Side-chain recognition between a minibinder and a ferredoxin

The target is a ferredoxin from Actinomycetes.

Target sequence: MADRWRVEVDRSVCIGSGMCVGAAPDGFRLDTARQSHPVAPEAEATESVLAAAEGCPVEAIILTAADSGEAVFPPED

Starting minibinder sequence: SNKMRRIARKILKAMVFFLKQGDEERAISFAQRVAGNPKLKPYLENLLRVLRKYRKPLSAYEKIALKIVKRVLAAQ

Structure prediction before any mutation:
Amino acid sequence: MADRWRVEVDRSVCIGSGMCVGAAPDGFRLDTARQSHPVAPEAEATESVLAAAEGCPVEAIILTAADSGEAVFPPED
Amino acid sequence: SNKMRRIARKILKAMVFFLKQGDEERAISFAQRVAGNPKLKPYLENLLRVLRKYRKPLSAYEKIALKIVKRVLAAQ
């Protein structure tokens, strides 16, 4: 049984590093202004999607559990 | 804060990643974009501040990244 996550990118923080596309090429794309967008608003909760969120050096990616709304990433302070 | 240290470390790691690929231009551009974003600039300043205060061994790539950060912040 695969969990699903809601995937959001904070556009005020994204600086277009491209590391999300490198980690999860099926889950993220860069637009012409080098801003990251999720390919779909929900994705399977995979290691590659988590790696994209964890690997973003400015933590622009926000993951929440699709069913419960529980925060998955980023961790609280 | 934990977030301040976590993101500052990730910024350093990203710069080291670009430098290990031989892409100094990308490392500089990345640092410039971070420094130019008011929400992100404090993380870059925190990285510089922490490294000034502690006598820790830095890798060759971390030393190069630090020089880039100093230059970028001085140019602001």

All structures and binding effects described here are predicted by computation, and none has been measured.

The first variant carries Ile11Phe, in the binder's first helix, and is predicted to bind more weakly than the starting design, which remains the reference. Ile11 only grazes the target's Pro57, whereas phenylalanine rests against both Pro57 and Val58. The added contact brings no benefit, perhaps because the ring is too bulky to fit comfortably.

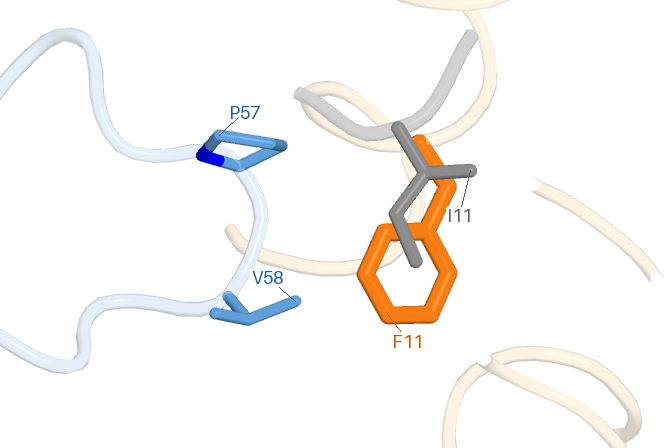
Ile11Phe beside target Pro57 and Val58, with the old side chain in gray, the new one in orange and target residues in blue. Throughout, dashed lines are the polar contacts of just the one model drawn; the description keeps to bonds found in a majority of the models.

At the same position, Ile11Thr is predicted to be harmful. Threonine keeps the marginal contact with target Pro57, but it is smaller and more polar. Taken with the phenylalanine result, this suggests a preference for a hydrophobic side chain of moderate size.

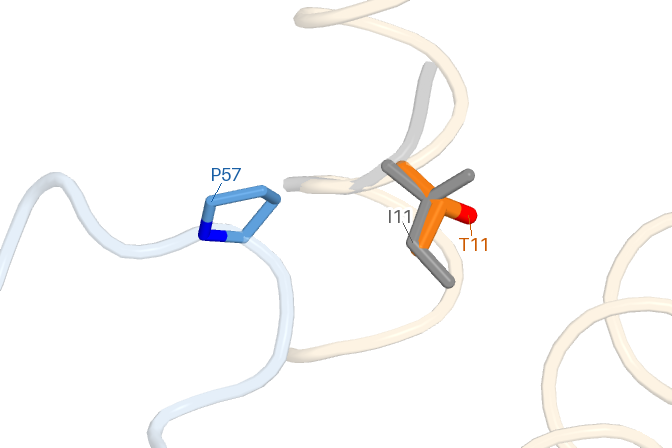
Ile11Thr beside target Pro57.

Lys70Glu, in the binder's fourth helix, gives a predicted gain and becomes part of the reference. Neither residue has a lasting contact with the target, so the contacts do not explain why reversing this charge helps.

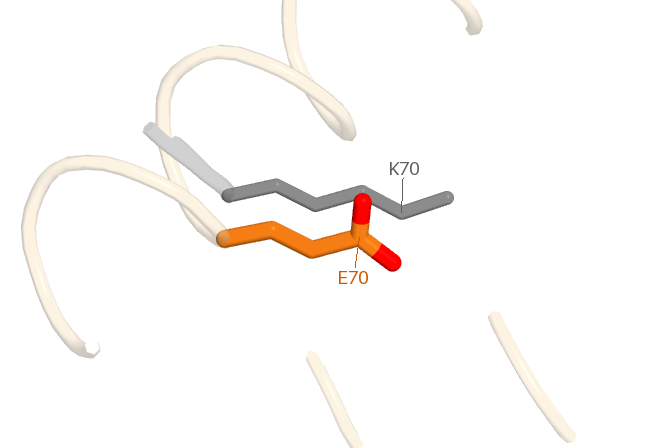
Lys70Glu, with no target residue near enough to be drawn.

With Asn37Gly, in the loop after the binder's second helix, the modelled interface deteriorates sharply. Asn37 forms a hydrogen bond to the backbone of target Ser12, and glycine offers nothing in its place. Binder Ala14 also loses contact with target Pro57, and binder Arg26 loses a hydrogen bond to the backbone of target Ser17. Removing an anchor while making the loop more flexible may disturb how the whole binder sits.

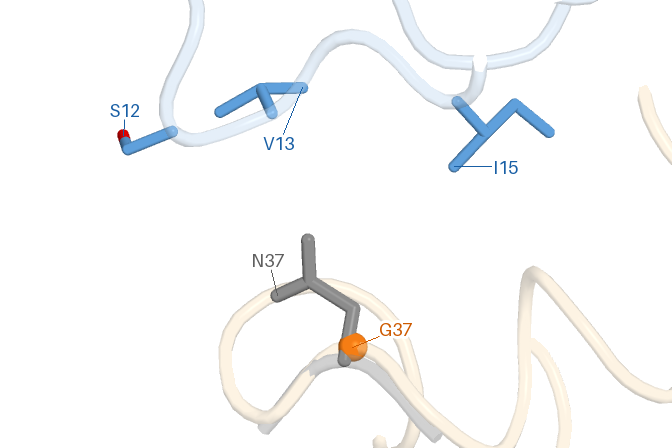
Asn37Gly beside target Ser12, Val13 and Ile15.

The first-helix swap Phe18His brings a predicted loss. Phe18 lies against target Met19, whose sulfur-containing side chain pairs well with aromatic rings, and the more polar histidine does not hold that contact. Elsewhere, binder Lys39 gains contact with target Val13, while the bond from binder Arg26 to target Ser17 disappears. The lost packing against methionine is a plausible cause.

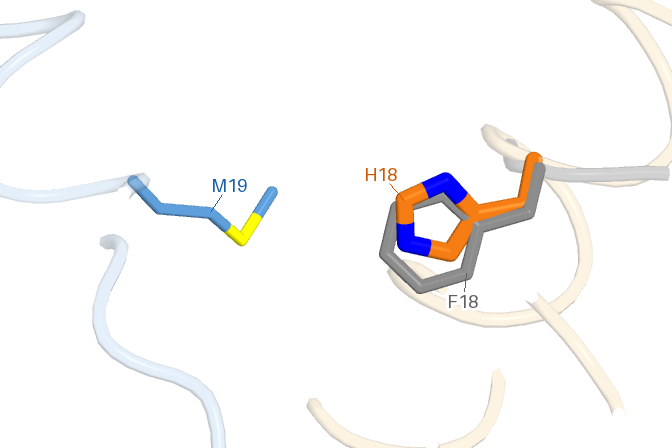
Phe18His beside target Met19.

Lys41Arg, in the binder's third helix, is predicted to be damaging. The charge is conserved and neither side chain engages the target steadily, which leaves the cause unclear.

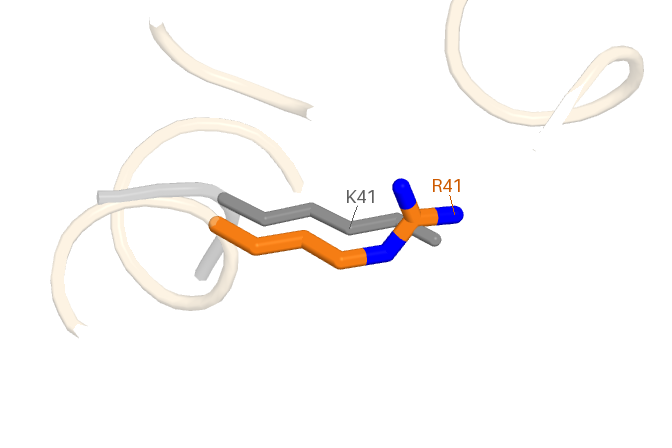
Lys41Arg, with no target residue within drawing range.

The next variant carries Val34Trp in the second helix, and its predicted binding is much weaker. Val34 lightly brushes target Ile15, but with tryptophan the binder cannot be placed reliably on the target. A space that suits valine probably has no room for a large double ring.

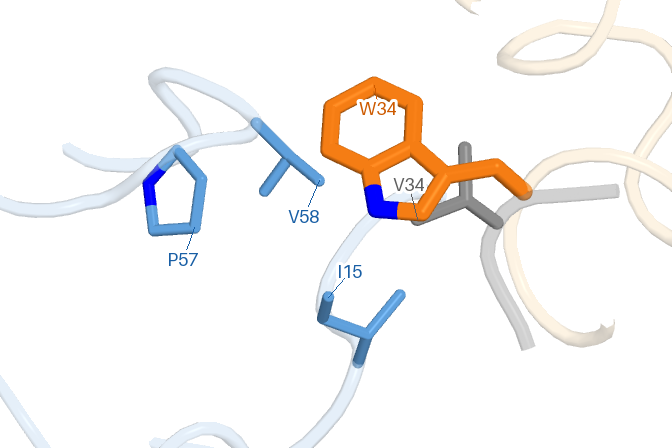
Val34Trp beside target Ile15, Pro57 and Val58.

Lys10Arg, in the first helix, produces a large predicted loss. Lys10 engages the target in several ways: it donates a hydrogen bond to the backbone of Glu54, lies along Pro57 and forms a salt bridge with Glu59. The arginine variant yields no dependable model of the complex. Since the charge is retained, the site may depend on lysine's reach and compact amino group, which arginine's broad, flat tip does not reproduce.

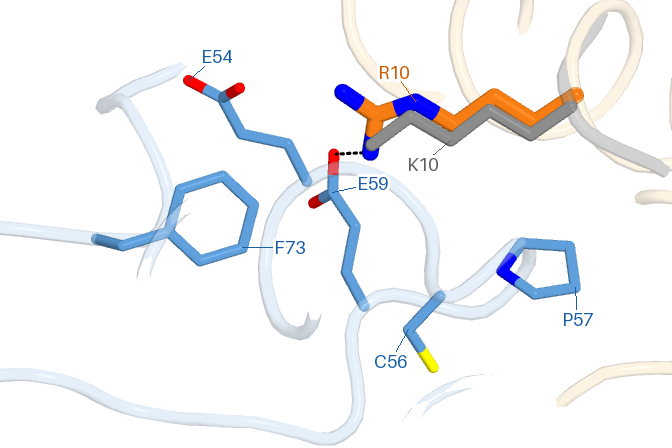
Lys10Arg beside target Glu54, Cys56, Pro57, Glu59 and Phe73.

In the second helix, Arg33Tyr is predicted to be harmful. Arg33 rests on target Ile15 and hydrogen-bonds to its backbone. Tyrosine touches both Cys14 and Ile15 of the target and moves the hydrogen bond to the Cys14 backbone, while binder Lys39 picks up target Val13. These contacts look reasonable and give no obvious reason for the loss, although the original bond may have better geometry.

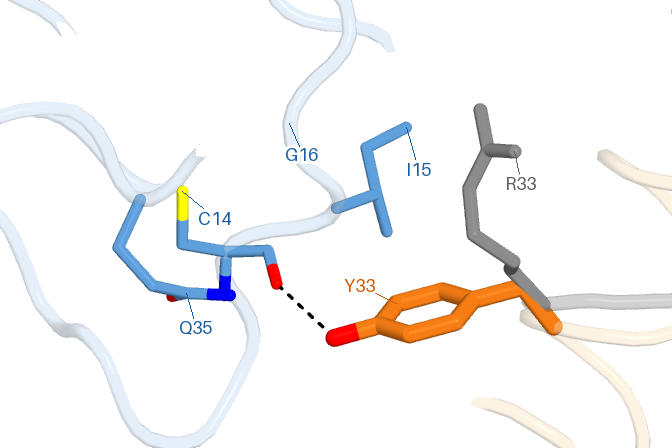
Arg33Tyr beside target Cys14, Ile15, Gly16 and Gln35.

With Gly36Asn, at the end of the second helix, the modelled interface improves, and the swap joins Lys70Glu in the reference. Position 36 makes no persistent contact with the target before or after. The benefit may be indirect, as replacing a flexible glycine could steady the adjoining binder loop, which carries Asn37 and Lys39.

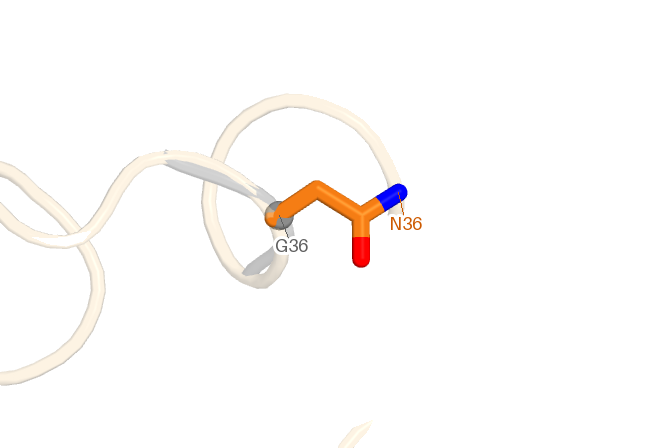
Gly36Asn, with no target residue close enough to appear.

Arg6Val, in the first helix, is predicted to be severely damaging. Arg6 forms a salt bridge with target Glu59 and lies against both that residue and Pro75. With valine, no reliable bound arrangement emerges, probably because a short, neutral side chain supplies neither the reach nor the charge.

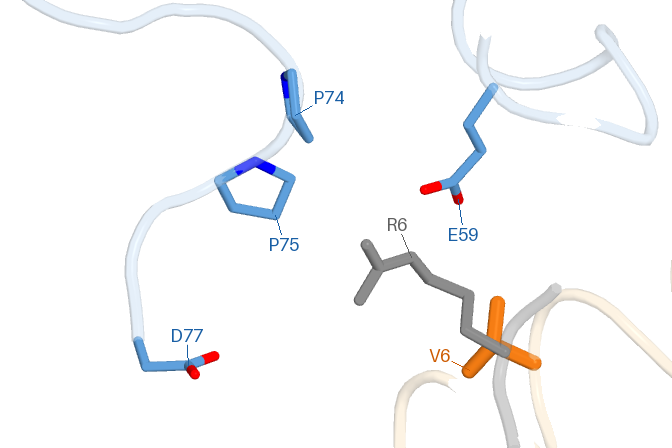
Arg6Val beside target Glu59, Pro74, Pro75 and Asp77.

The swap Lys10Tyr makes predicted binding far weaker. The binder's placement becomes uncertain, so no new contacts can be assigned. Tyrosine cannot replace lysine's salt bridge to target Glu59, and its rigid ring may be poorly shaped to reach the backbone of Glu54.

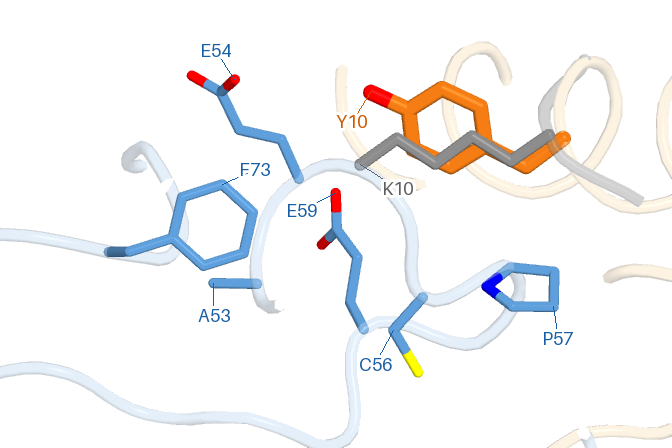
Lys10Tyr beside target residues including Glu54, Pro57, Glu59 and Phe73.

Lys41Arg is tried again, now on the reference containing Asn36, and once more gives a predicted loss. Position 41 still has no stable contact with the target, so the preference for lysine is consistent but unexplained.

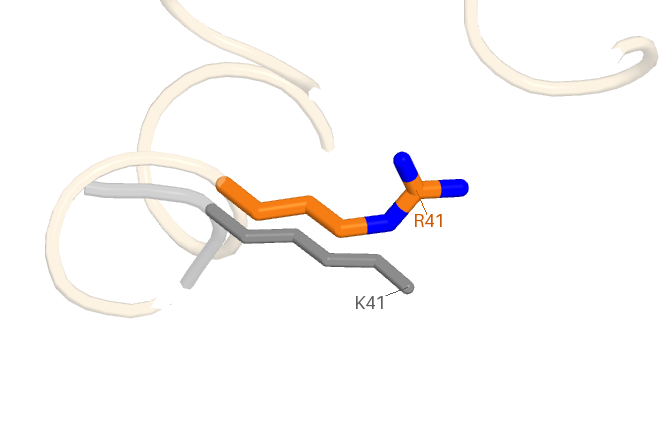
Lys41Arg, with no target residue near enough to be shown.

Phe30Ile, in the second helix, is predicted to be highly advantageous and is carried into the reference. Phe30 contacts target Ile15 and Pro57, whereas isoleucine settles against Ile15 and Ser17. Other binder residues gain contacts too: Ile7 with target Val58, Ile11 with target Pro57, and Arg26 with target Arg34. The smaller, branched side chain may let both helices seat more closely. Binder Arg26 gives up its hydrogen bond to target Ser17, which suggests that this bond is dispensable.

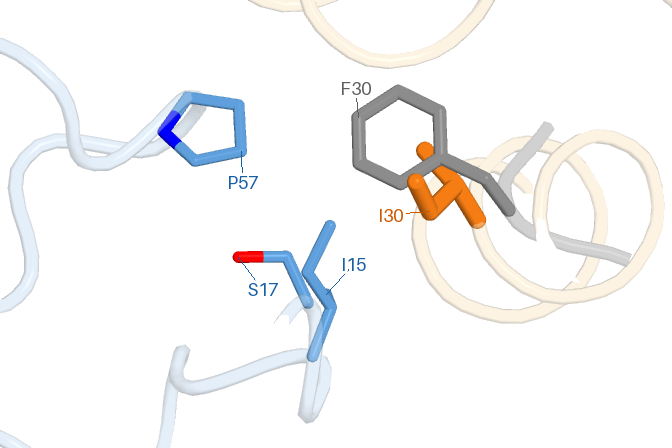
Phe30Ile beside target Ile15, Ser17 and Pro57.

Near the binder's amino terminus, Asn2Glu is predicted to be tolerated, with essentially no change, and the reference keeps Asn2. Neither residue holds a contact with the target, which fits the neutral result.

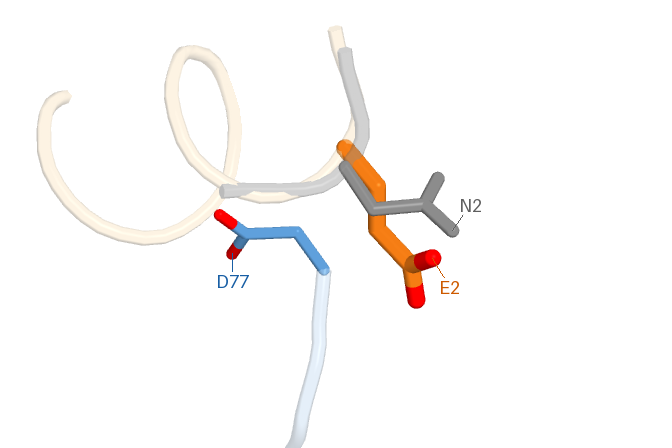
Asn2Glu near target Asp77.

With Lys10Glu, the modelled interface deteriorates greatly. Glutamate still lies against target Pro57, but the hydrogen bond to Glu54 and the salt bridge to Glu59 are gone. A negative charge is probably repelled by these acidic target residues, and the remaining packing does not appear to compensate.

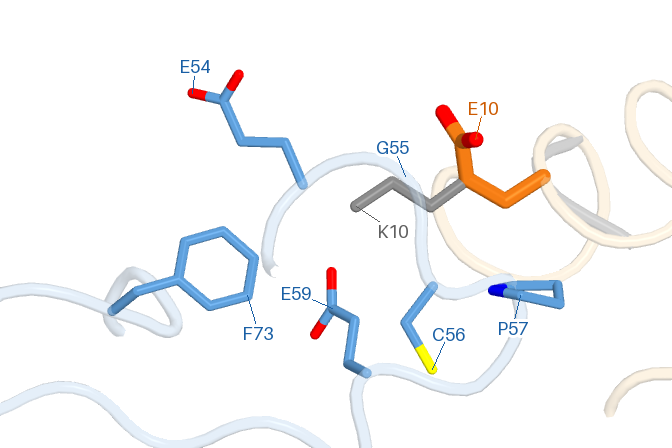
Lys10Glu beside target residues including Glu54, Pro57 and Glu59.

The best design overall combines Phe30Ile, Gly36Asn and Lys70Glu. It is predicted to bind much more strongly than the starting design, and its interface is modelled with confidence.

Final minibinder sequence: SNKMRRIARKILKAMVFFLKQGDEERAISIAQRVANNPKLKPYLENLLRVLRKYRKPLSAYEKIALKIVERVLAAQ

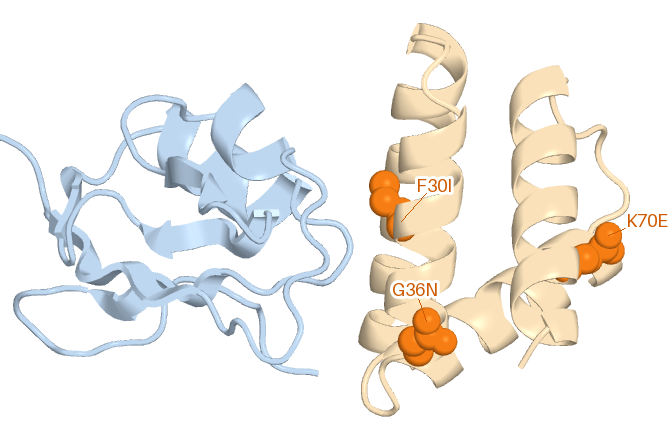
The final complex, with the target in pale blue, the binder in pale orange and the side chains that differ from the start as orange spheres.

Against this ferredoxin, the predictions favor positive side chains directed at target Glu59, namely arginine at binder position 6 and lysine at position 10. Charge alone seems insufficient at position 10, where arginine, tyrosine and glutamate all bring large predicted losses. Hydrogen bonds also appear to matter, particularly that from binder Asn37 to the backbone of target Ser12, a residue also engaged by binder Lys39.

For the target's nonpolar surface, the predictions favor hydrophobic side chains matched to the available space. Around target Ile15 and Pro57, this means the binder's branched aliphatic residues Ile11, Ile30 and Val34, each of which outperforms the aromatic alternative examined. Target Met19, by contrast, is well served by the rings of binder Phe17 and Phe18. Arginine is preferred to tyrosine at binder position 33, and Asn36, Lys41 and Glu70 are favored without steady target contact. The changes to avoid, on these predictions, are added bulk at binder positions 11, 30 and 34, polar replacements at 11 and 18, glycine at 37, and the loss of Arg6 or Lys10.